# A nanobody against RNA polymerase subunit omega

The starting design was a 122-residue nanobody (VHH) modelled against the omega subunit of DNA-directed RNA polymerase from Lentisphaerota.

Target sequence: MNNSYLERAKQNIPDPQILSVVAAKRAKQLAAGGRPMVKCDSENLLDIALLEIAEGLLSYEFPDENETSAPAEEETAAEEE

Starting nanobody: QVQLVESGGGLVQAGGSLRLSCAASGRTYSINAVGWFRQAPGKERDIVAAINVRVGRTYYADSVKGRFTISRDNAKNTVYLQMNSLKPEDTAVYYCNAFTGISYYDDGEISWGQGTQVTVSS

A model of the two together, with the target as the first chain:
Amino acid sequence: MNNSYLERAKQNIPDPQILSVVAAKRAKQLAAGGRPMVKCDSENLLDIALLEIAEGLLSYEFPDENETSAPAEEETAAEEE
Amino acid sequence: QVQLVESGGGLVQAGGSLRLSCAASGRTYSINAVGWFRQAPGKERDIVAAINVRVGRTYYADSVKGRFTISRDNAKNTVYLQMNSLKPEDTAVYYCNAFTGISYYDDGEISWGQGTQVTVSS
């Protein structure tokens, strides 16, 4: 594992909990047939995901970001159109 | 459930230009990033350029920097690859790929287009 990628990724997603979620789920996408969107020396899918975050290609989607403090998290998210 | 359709490939002389289009349909609001990839005969499918369609950040492979530009038209849910100063080495099948945004509810998914041939003759 390349700590340089992790350090760079933290600059774009400073919250370690969110960073972990984004990296892990992107690695799952890569395992399911995705291809890296950055040139990476490592074959490790988590390292690749971290480099993609470092290059600013990954955003964490808050489905209810537009519904700040919406209680039920949300009923509207299920039908967002 | 995002569907991608590439277009704009063809035969062009070295030094020429082409513009590739990757049109998205379906759950397009969930797309996080789109990448253009290319595959030459006997080679692996490699990244050419990518764009985070939510914030506009871009990435380019070193071999195409300064010659290719990736962009998005939000109204048409289409990502473009403008290819200038084309070289015979750029000959390949070009594919677009998208992955959807990551949320606490959804792991997202990936989608590939069918590919479009670009041939650059000298």

All structures and binding outcomes here were computed predictions, not laboratory measurements. Residues are numbered sequentially along each chain, not by an antibody scheme.

The nanobody met the target with both its loops and its framework. CDR3 lay along the target helix carrying Val22, Lys25, Arg26, Lys28 and Gln29. CDR1 and CDR2 made hydrogen bonds to the target stretch from Glu55 to Ser59. Framework residues Phe37, Glu44, Arg45, Ile47 and Trp112 covered the target loop around Arg35 and Met37.

Each step mutated the reference, meaning the best nanobody so far, and was compared with it.

## CDR2 and CDR3 around the target's helices and loops

R57Q left predicted binding about the same. In CDR2, Arg57 had donated a hydrogen bond to the backbone of target Glu55 and rested against Gly56. The shorter, neutral glutamine kept only the Gly56 contact, while binder Asn97 picked up target Met37. The arginine's hydrogen bond seemed dispensable, but the mutation offered no gain and was not kept.

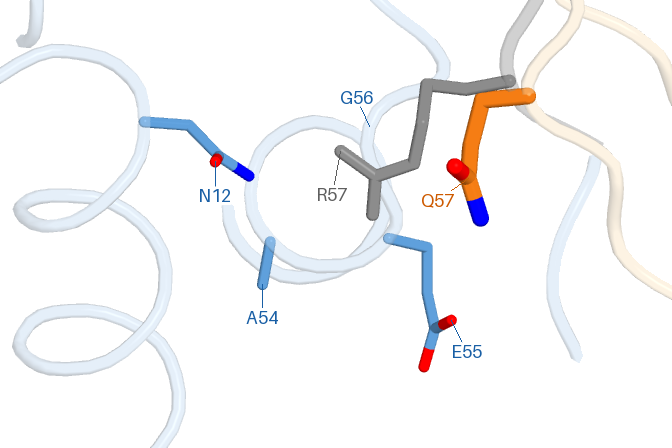
R57Q near target Glu55 and Gly56, with the old side chain in gray, the new one in orange and target residues in blue, as in all the close-ups. In every panel, a dashed line is a polar contact in that particular model; some don't hold up in repeat predictions, and the text doesn't count them.

Y104F also made no real difference to predicted binding. Tyr104 in CDR3 had leaned on target Pro63. Without the hydroxyl, the ring lay against target Val21 and Tyr60 instead, and the residue's backbone hydrogen-bonded to Lys25. Binder Ala33 also reached target Met37. One set of contacts apparently substituted for another, and tyrosine stayed.

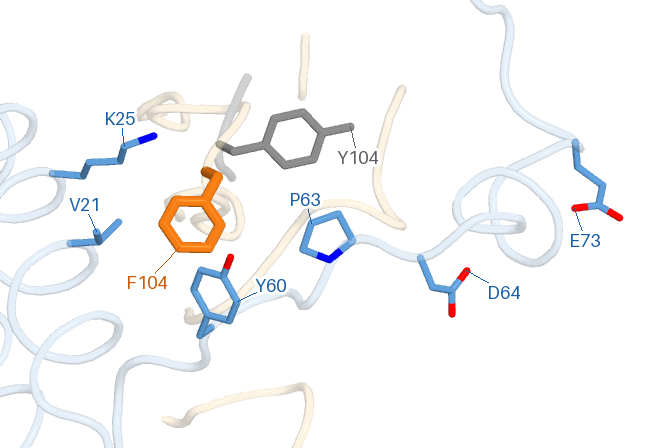
Y104F with target Val21, Lys25, Tyr60 and Pro63.

With A50I, the nanobody was predicted to bind more weakly. Ala50 in CDR2 sat against target Met37 and Leu57, and isoleucine touched the same pair. Nearby, however, binder Phe37 lost target Pro36 and Met37, Glu44 lost its salt bridge to target Arg35, and Arg45 came close to that like charge. A new contact between binder Ile102 and target Tyr60 did not compensate. The branched side chain probably took up too much room and displaced the framework, so alanine was retained.

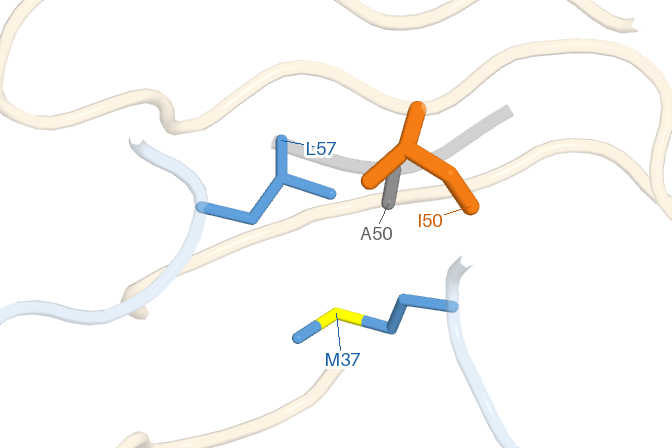
A50I beside target Met37 and Leu57.

I102Y was predicted to bind about as tightly as the reference. Ile102 in CDR3 had nestled against target Val22, Lys25 and Arg26 and shared a main-chain hydrogen bond with Glu61. Tyrosine only grazed Lys25 and Tyr60. Elsewhere, binder Asn32 lost its hydrogen bond to target Leu57, Phe99 left Met37 as Ala33 reached it, and Asp107 lost its salt bridge to Lys28. The contacts did not explain why these losses cost so little. The mutation was set aside.

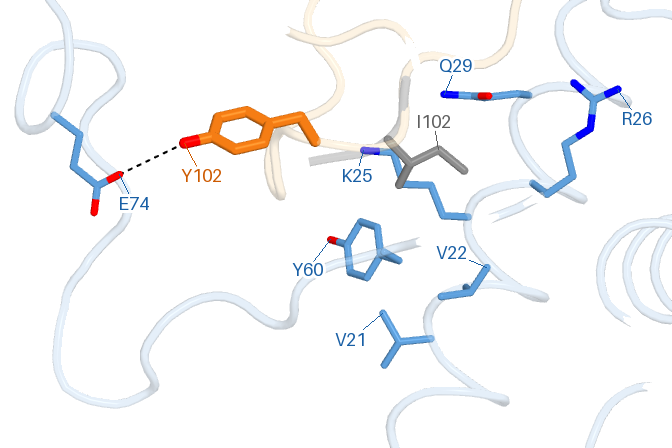
I102Y with target Val22, Lys25, Arg26 and Tyr60.

Predicted binding held level with F99R. Phe99 in CDR3 had touched target Arg26, Met37 and Leu58. Arginine lay along Arg26, Gln29 and Leu58 and hydrogen-bonded to the Leu57 backbone, but brought its positive charge close to Arg26. Binder Asn32 lost its own bond to Leu57 and its packing with Leu58 and Ser59, while Ala33 gained Met37. Gains and losses may have cancelled, and the reference was unchanged.

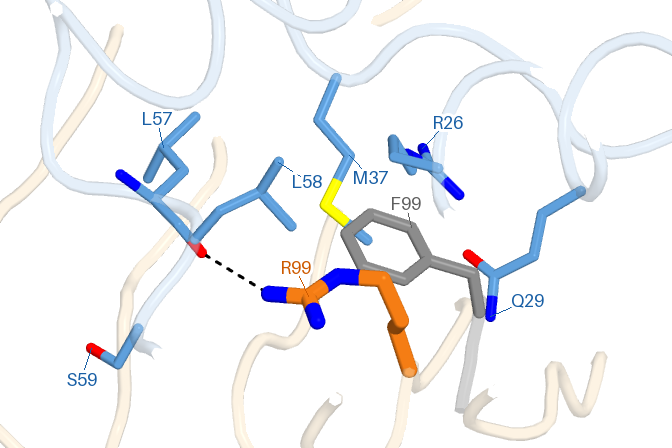
F99R among target Arg26, Gln29, Met37, Leu57 and Leu58.

## CDR1, CDR2 and CDR3 near the target's Gly56–Pro63 loop

N52T weakened predicted binding and was dropped. The amide of Asn52 in CDR2 had hydrogen-bonded to both the target Gly56 backbone and Ser59, while the residue rested on Leu57. Threonine kept only the Leu57 contact. Binder Asn32 gained a hydrogen bond to Ser59 but lost touch with Leu58. Threonine, though polar, was likely too short to bridge the loop as asparagine had.

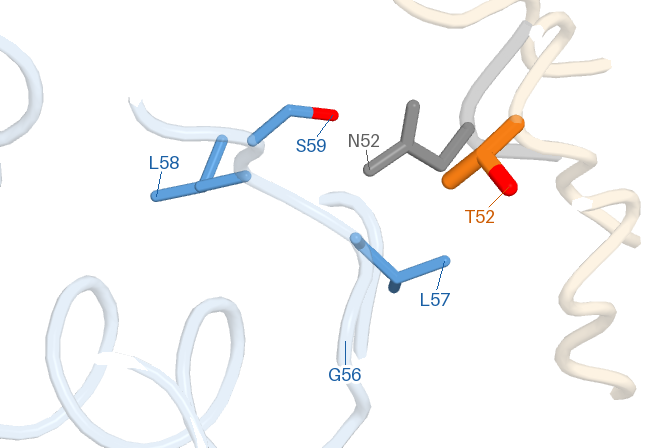
N52T beside the target loop from Gly56 to Ser59.

Y29L had no appreciable effect on predicted binding. Neither tyrosine nor leucine at this CDR1 position made a lasting contact with the target, so there was little for the swap to alter. Tyr29 remained.

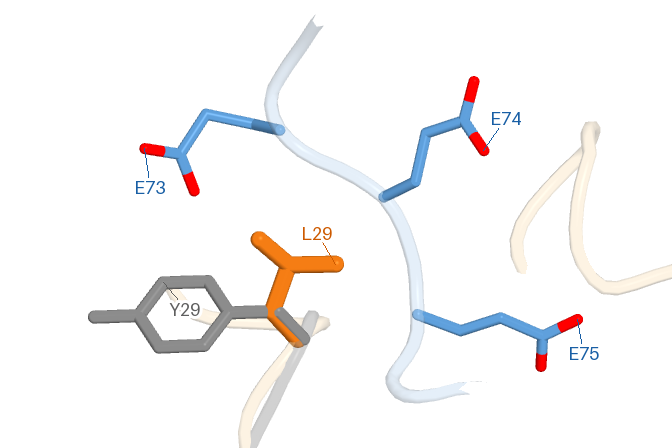
Y29L near target Glu73, Glu74 and Glu75, with the old binder superimposed on the new pose.

G101L made predicted binding stronger. Gly101 in CDR3, with no side chain, had only brushed target Glu61. Leucine extended across target Ser59, Tyr60 and Glu61, and binder Asn97 gained a contact with Met37. The added hydrocarbon probably covered loop surface that glycine had left open, and it did so without costing other contacts. This design became the reference.

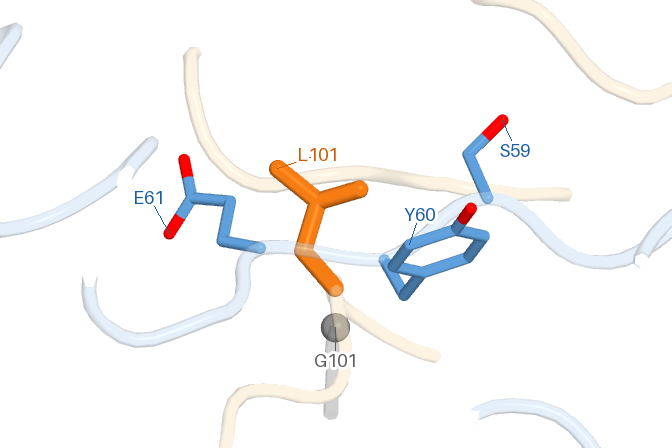
G101L against target Ser59, Tyr60 and Glu61.

V55T left predicted binding where it was. Val55 in CDR2 only skimmed target Gly56 and Ser59, and the similarly shaped threonine did likewise. Its hydroxyl found no hydrogen-bond partner on the target, and the mutation was not adopted.

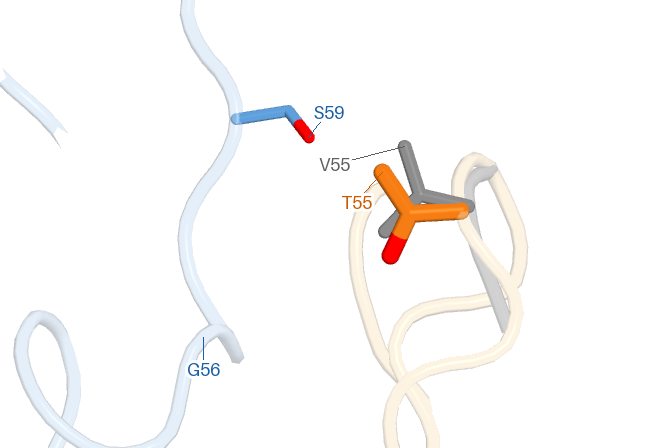
V55T near target Gly56 and Ser59.

For Y105D, predicted binding was again much the same. Tyr105 in CDR3 had rested on target Pro63, whereas aspartate made no persistent contact. Binder Ile110 gained one with target Gly34. The ring's contact with Pro63 seemed to be worth little, though removing it brought no benefit either, and tyrosine was left in place.

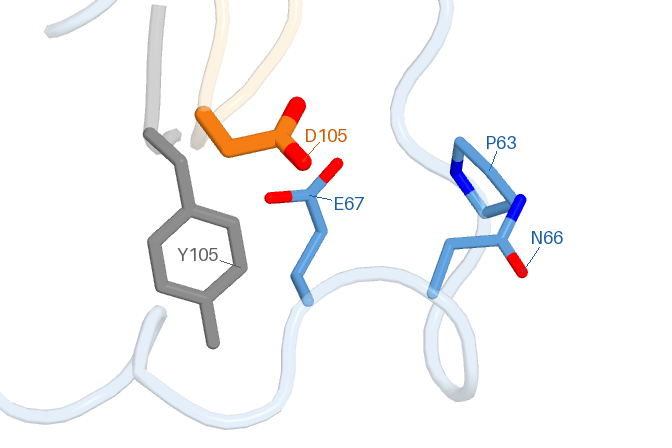
Y105D with target Pro63, Asn66 and Glu67.

The N32Q variant was predicted to bind more weakly. Asn32 in CDR1 had hydrogen-bonded to the backbone of target Leu57 and Ser59 while lying against Leu58 and Ser59. Glutamine kept the Ser59 bond and the Leu58 contact only. Binder Leu101 also came away from target Ser59 and Tyr60, and Asn97 from Met37, although the Ser103 backbone gained a bond to Lys25. An extra methylene probably misplaced the amide and disturbed the neighbouring CDR3 packing. Asparagine stayed.

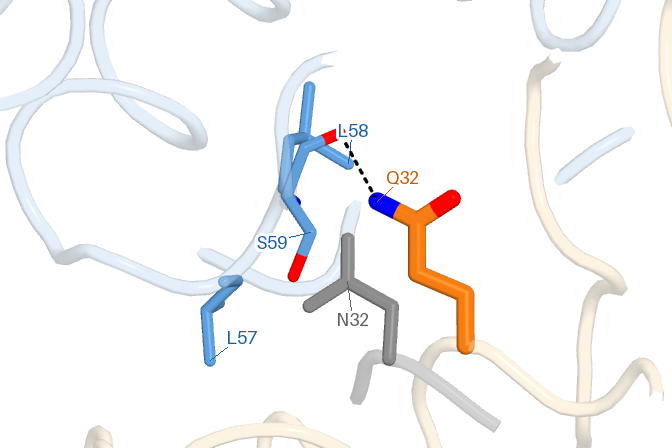
N32Q beside target Leu57, Leu58 and Ser59.

## CDR3 and the edge of CDR2

D106E produced no clear shift in predicted binding and was not kept. Asp106 in CDR3 was at the fringe of target Lys25, and the longer glutamate stayed there without forming a salt bridge. The backbone of binder Ser103 gained a hydrogen bond to that lysine, with no evident benefit.

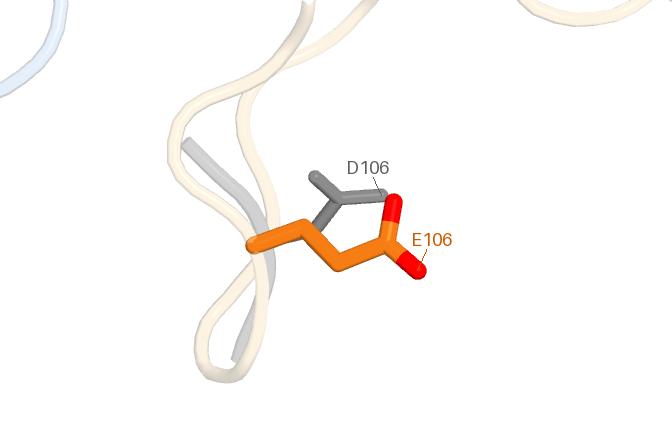
D106E, with no target residue near enough to be drawn.

With I102N, predicted binding was essentially unchanged. Asparagine gave up isoleucine's contacts with target Val22, Lys25 and Arg26 and its main-chain bond to Glu61, only grazing Phe62 and Pro63. Binder Asn52 replaced Asn32 in bonding to the target Leu57 backbone, Ala33 replaced Phe37 on Met37, and Arg54 met Ser59, while Glu44 lost its salt bridge to Arg35. These rearrangements may have compensated. Ile102 was retained, but its tolerance of both tyrosine and asparagine suggested that it mattered less than its contacts implied.

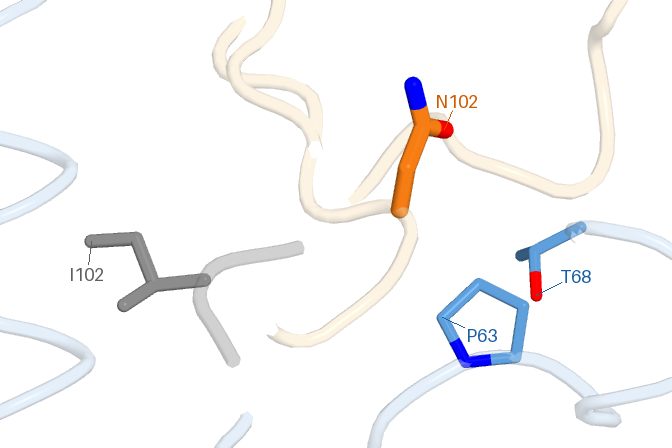
I102N near target Pro63 and Thr68, with the old binder superimposed on the new pose.

T58A neither strengthened nor weakened predicted binding. Thr58 in CDR2 had been only marginally in touch with target Glu55, and alanine made no stable contact. The side chain appeared to add little to the interface, and the reference stood.

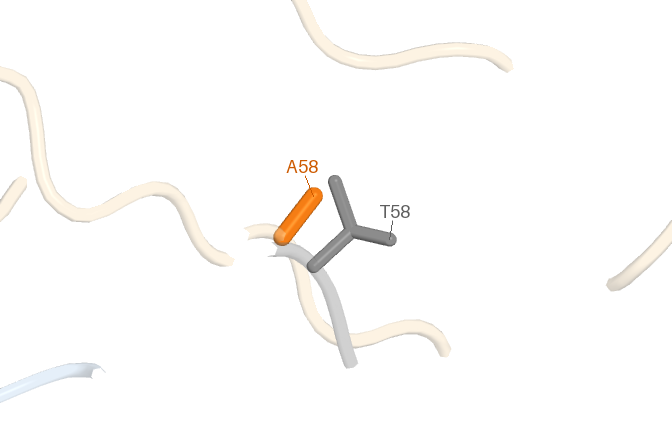
T58A, with no target residue within drawing range.

The F99I variant was predicted to bind more tightly. Isoleucine kept phenylalanine's contacts with target Arg26 and Met37 and gave up the one with Leu58, while the backbone of binder Ser103 gained a hydrogen bond to target Lys25. A compact hydrophobic side chain may have let CDR3 settle more comfortably against the helix than a ring or a long, charged arginine did. The design carrying G101L+F99I became the reference.

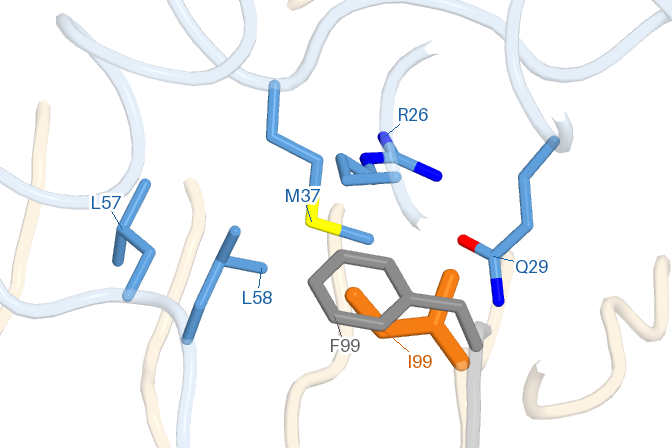
F99I among target Arg26, Gln29, Met37, Leu57 and Leu58.

R54L did not move predicted binding appreciably. Arg54 in CDR2 made only glancing contact with target Ser59, as did leucine. Neither positive charge nor hydrophobicity seemed to count at this edge position, and arginine remained.

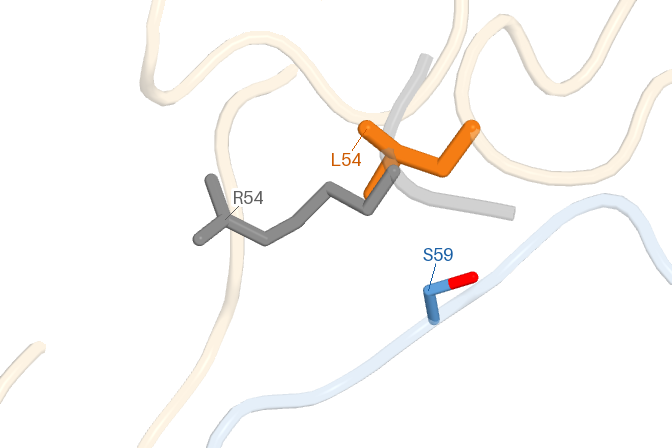
R54L near target Ser59.

## The surface around target Met37, Leu57 and Leu58

I99W made predicted binding much weaker and was discarded. Tryptophan kept the contacts with target Arg26 and Met37 and reached further, to Glu52, Leu57 and Leu58, but binder Ile102 lost its contact with Arg26. The large, rigid indole probably crowded the site and pushed CDR3 off the helix. Touching more of the target did not amount to a better fit, and the result agreed with the earlier advantage of isoleucine over phenylalanine.

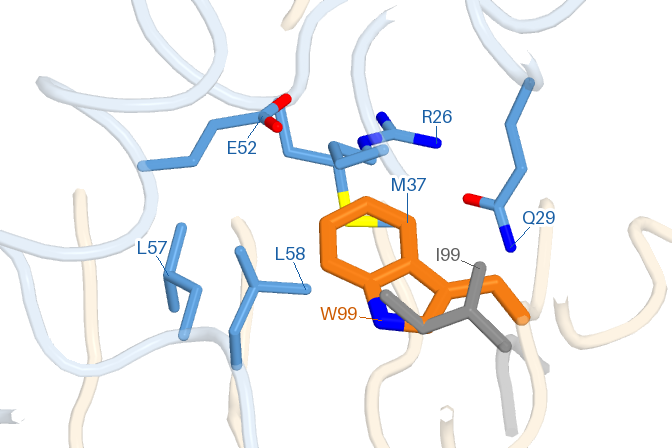
I99W among target Arg26, Met37, Glu52, Leu57 and Leu58.

Predicted binding was weaker with Y59H. Tyr59 in CDR2 had spanned both target loops, lying against Met37, Val38, Glu55 and Leu57 and hydrogen-bonding to the Lys39 backbone. Histidine kept Val38 and Leu57 and formed a hydrogen bond to Glu55, but lost Met37 and Lys39. The smaller, more polar ring seemingly could match neither tyrosine's reach nor its cover of the hydrophobic patch. Tyrosine was kept.

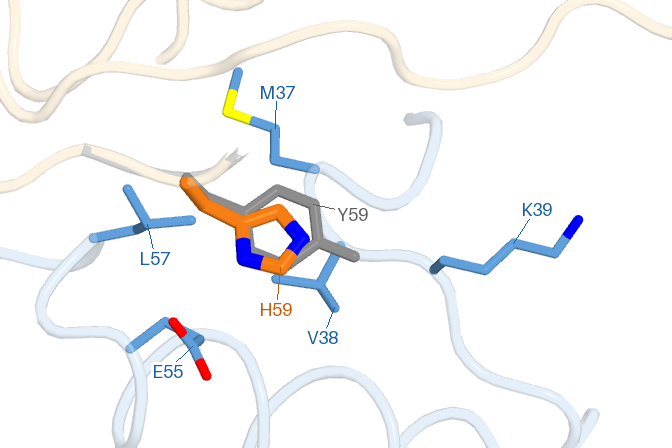
Y59H with target Met37, Val38, Lys39, Glu55 and Leu57.

N32V also weakened predicted binding and was not carried forward. Valine still touched target Leu58 but, having no polar side-chain group, lost asparagine's hydrogen bonds to the Leu57 and Ser59 backbone. Binder Leu101 lost target Ser59, and Ile102 lost its main-chain bond to Glu61. Together with the glutamine result, this suggested that position 32 needed both an amide and the right length, partly to keep CDR3 seated beside it.

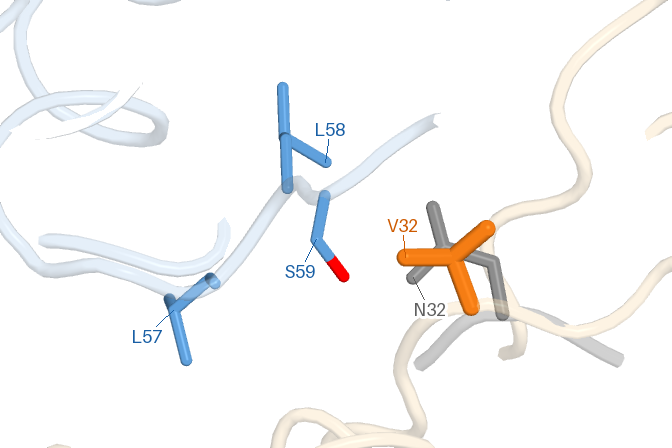
N32V beside target Leu57, Leu58 and Ser59.

## The final design and what the target wants

The best design carried G101L+F99I. It was predicted to bind much more tightly than the starting nanobody, and its interface was modelled with confidence.

Final nanobody: QVQLVESGGGLVQAGGSLRLSCAASGRTYSINAVGWFRQAPGKERDIVAAINVRVGRTYYADSVKGRFTISRDNAKNTVYLQMNSLKPEDTAVYYCNAITLISYYDDGEISWGQGTQVTVSS

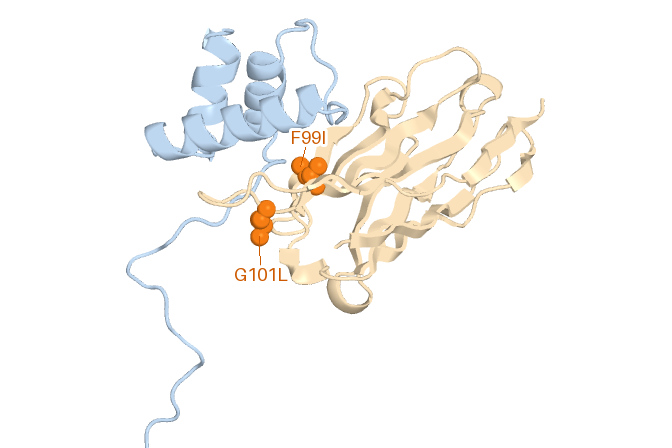
The final complex, with the target in pale blue, the nanobody in pale orange and the side chains that differ from the start as orange spheres.

The predictions favored medium-sized aliphatic side chains in CDR3: isoleucine at binder position 99, against target Arg26 and Met37, and leucine at 101, across target Ser59 to Glu61. Along the target's Gly56–Ser59 loop they favored asparagine at binder positions 32 and 52, where short amides could bond to the backbone. Over target Met37 and Leu57, they favored a small alanine at 50 and a tyrosine at 59 that was long enough to reach the Lys39 backbone.

The final model also held target Arg35 in salt bridges with binder Glu44 and Asp46, and target Lys25 and Lys28 with binder Asp107, though no step mutated those acidic residues. Binder positions 29, 54, 55, 57, 58, 102 and 104 to 106 tolerated the substitutions tried without gaining from them. The changes to avoid, by these predictions, were added bulk at 50 or 99, a smaller polar ring at 59, and replacements for Asn32 or Asn52 that altered the reach of the amide or removed it.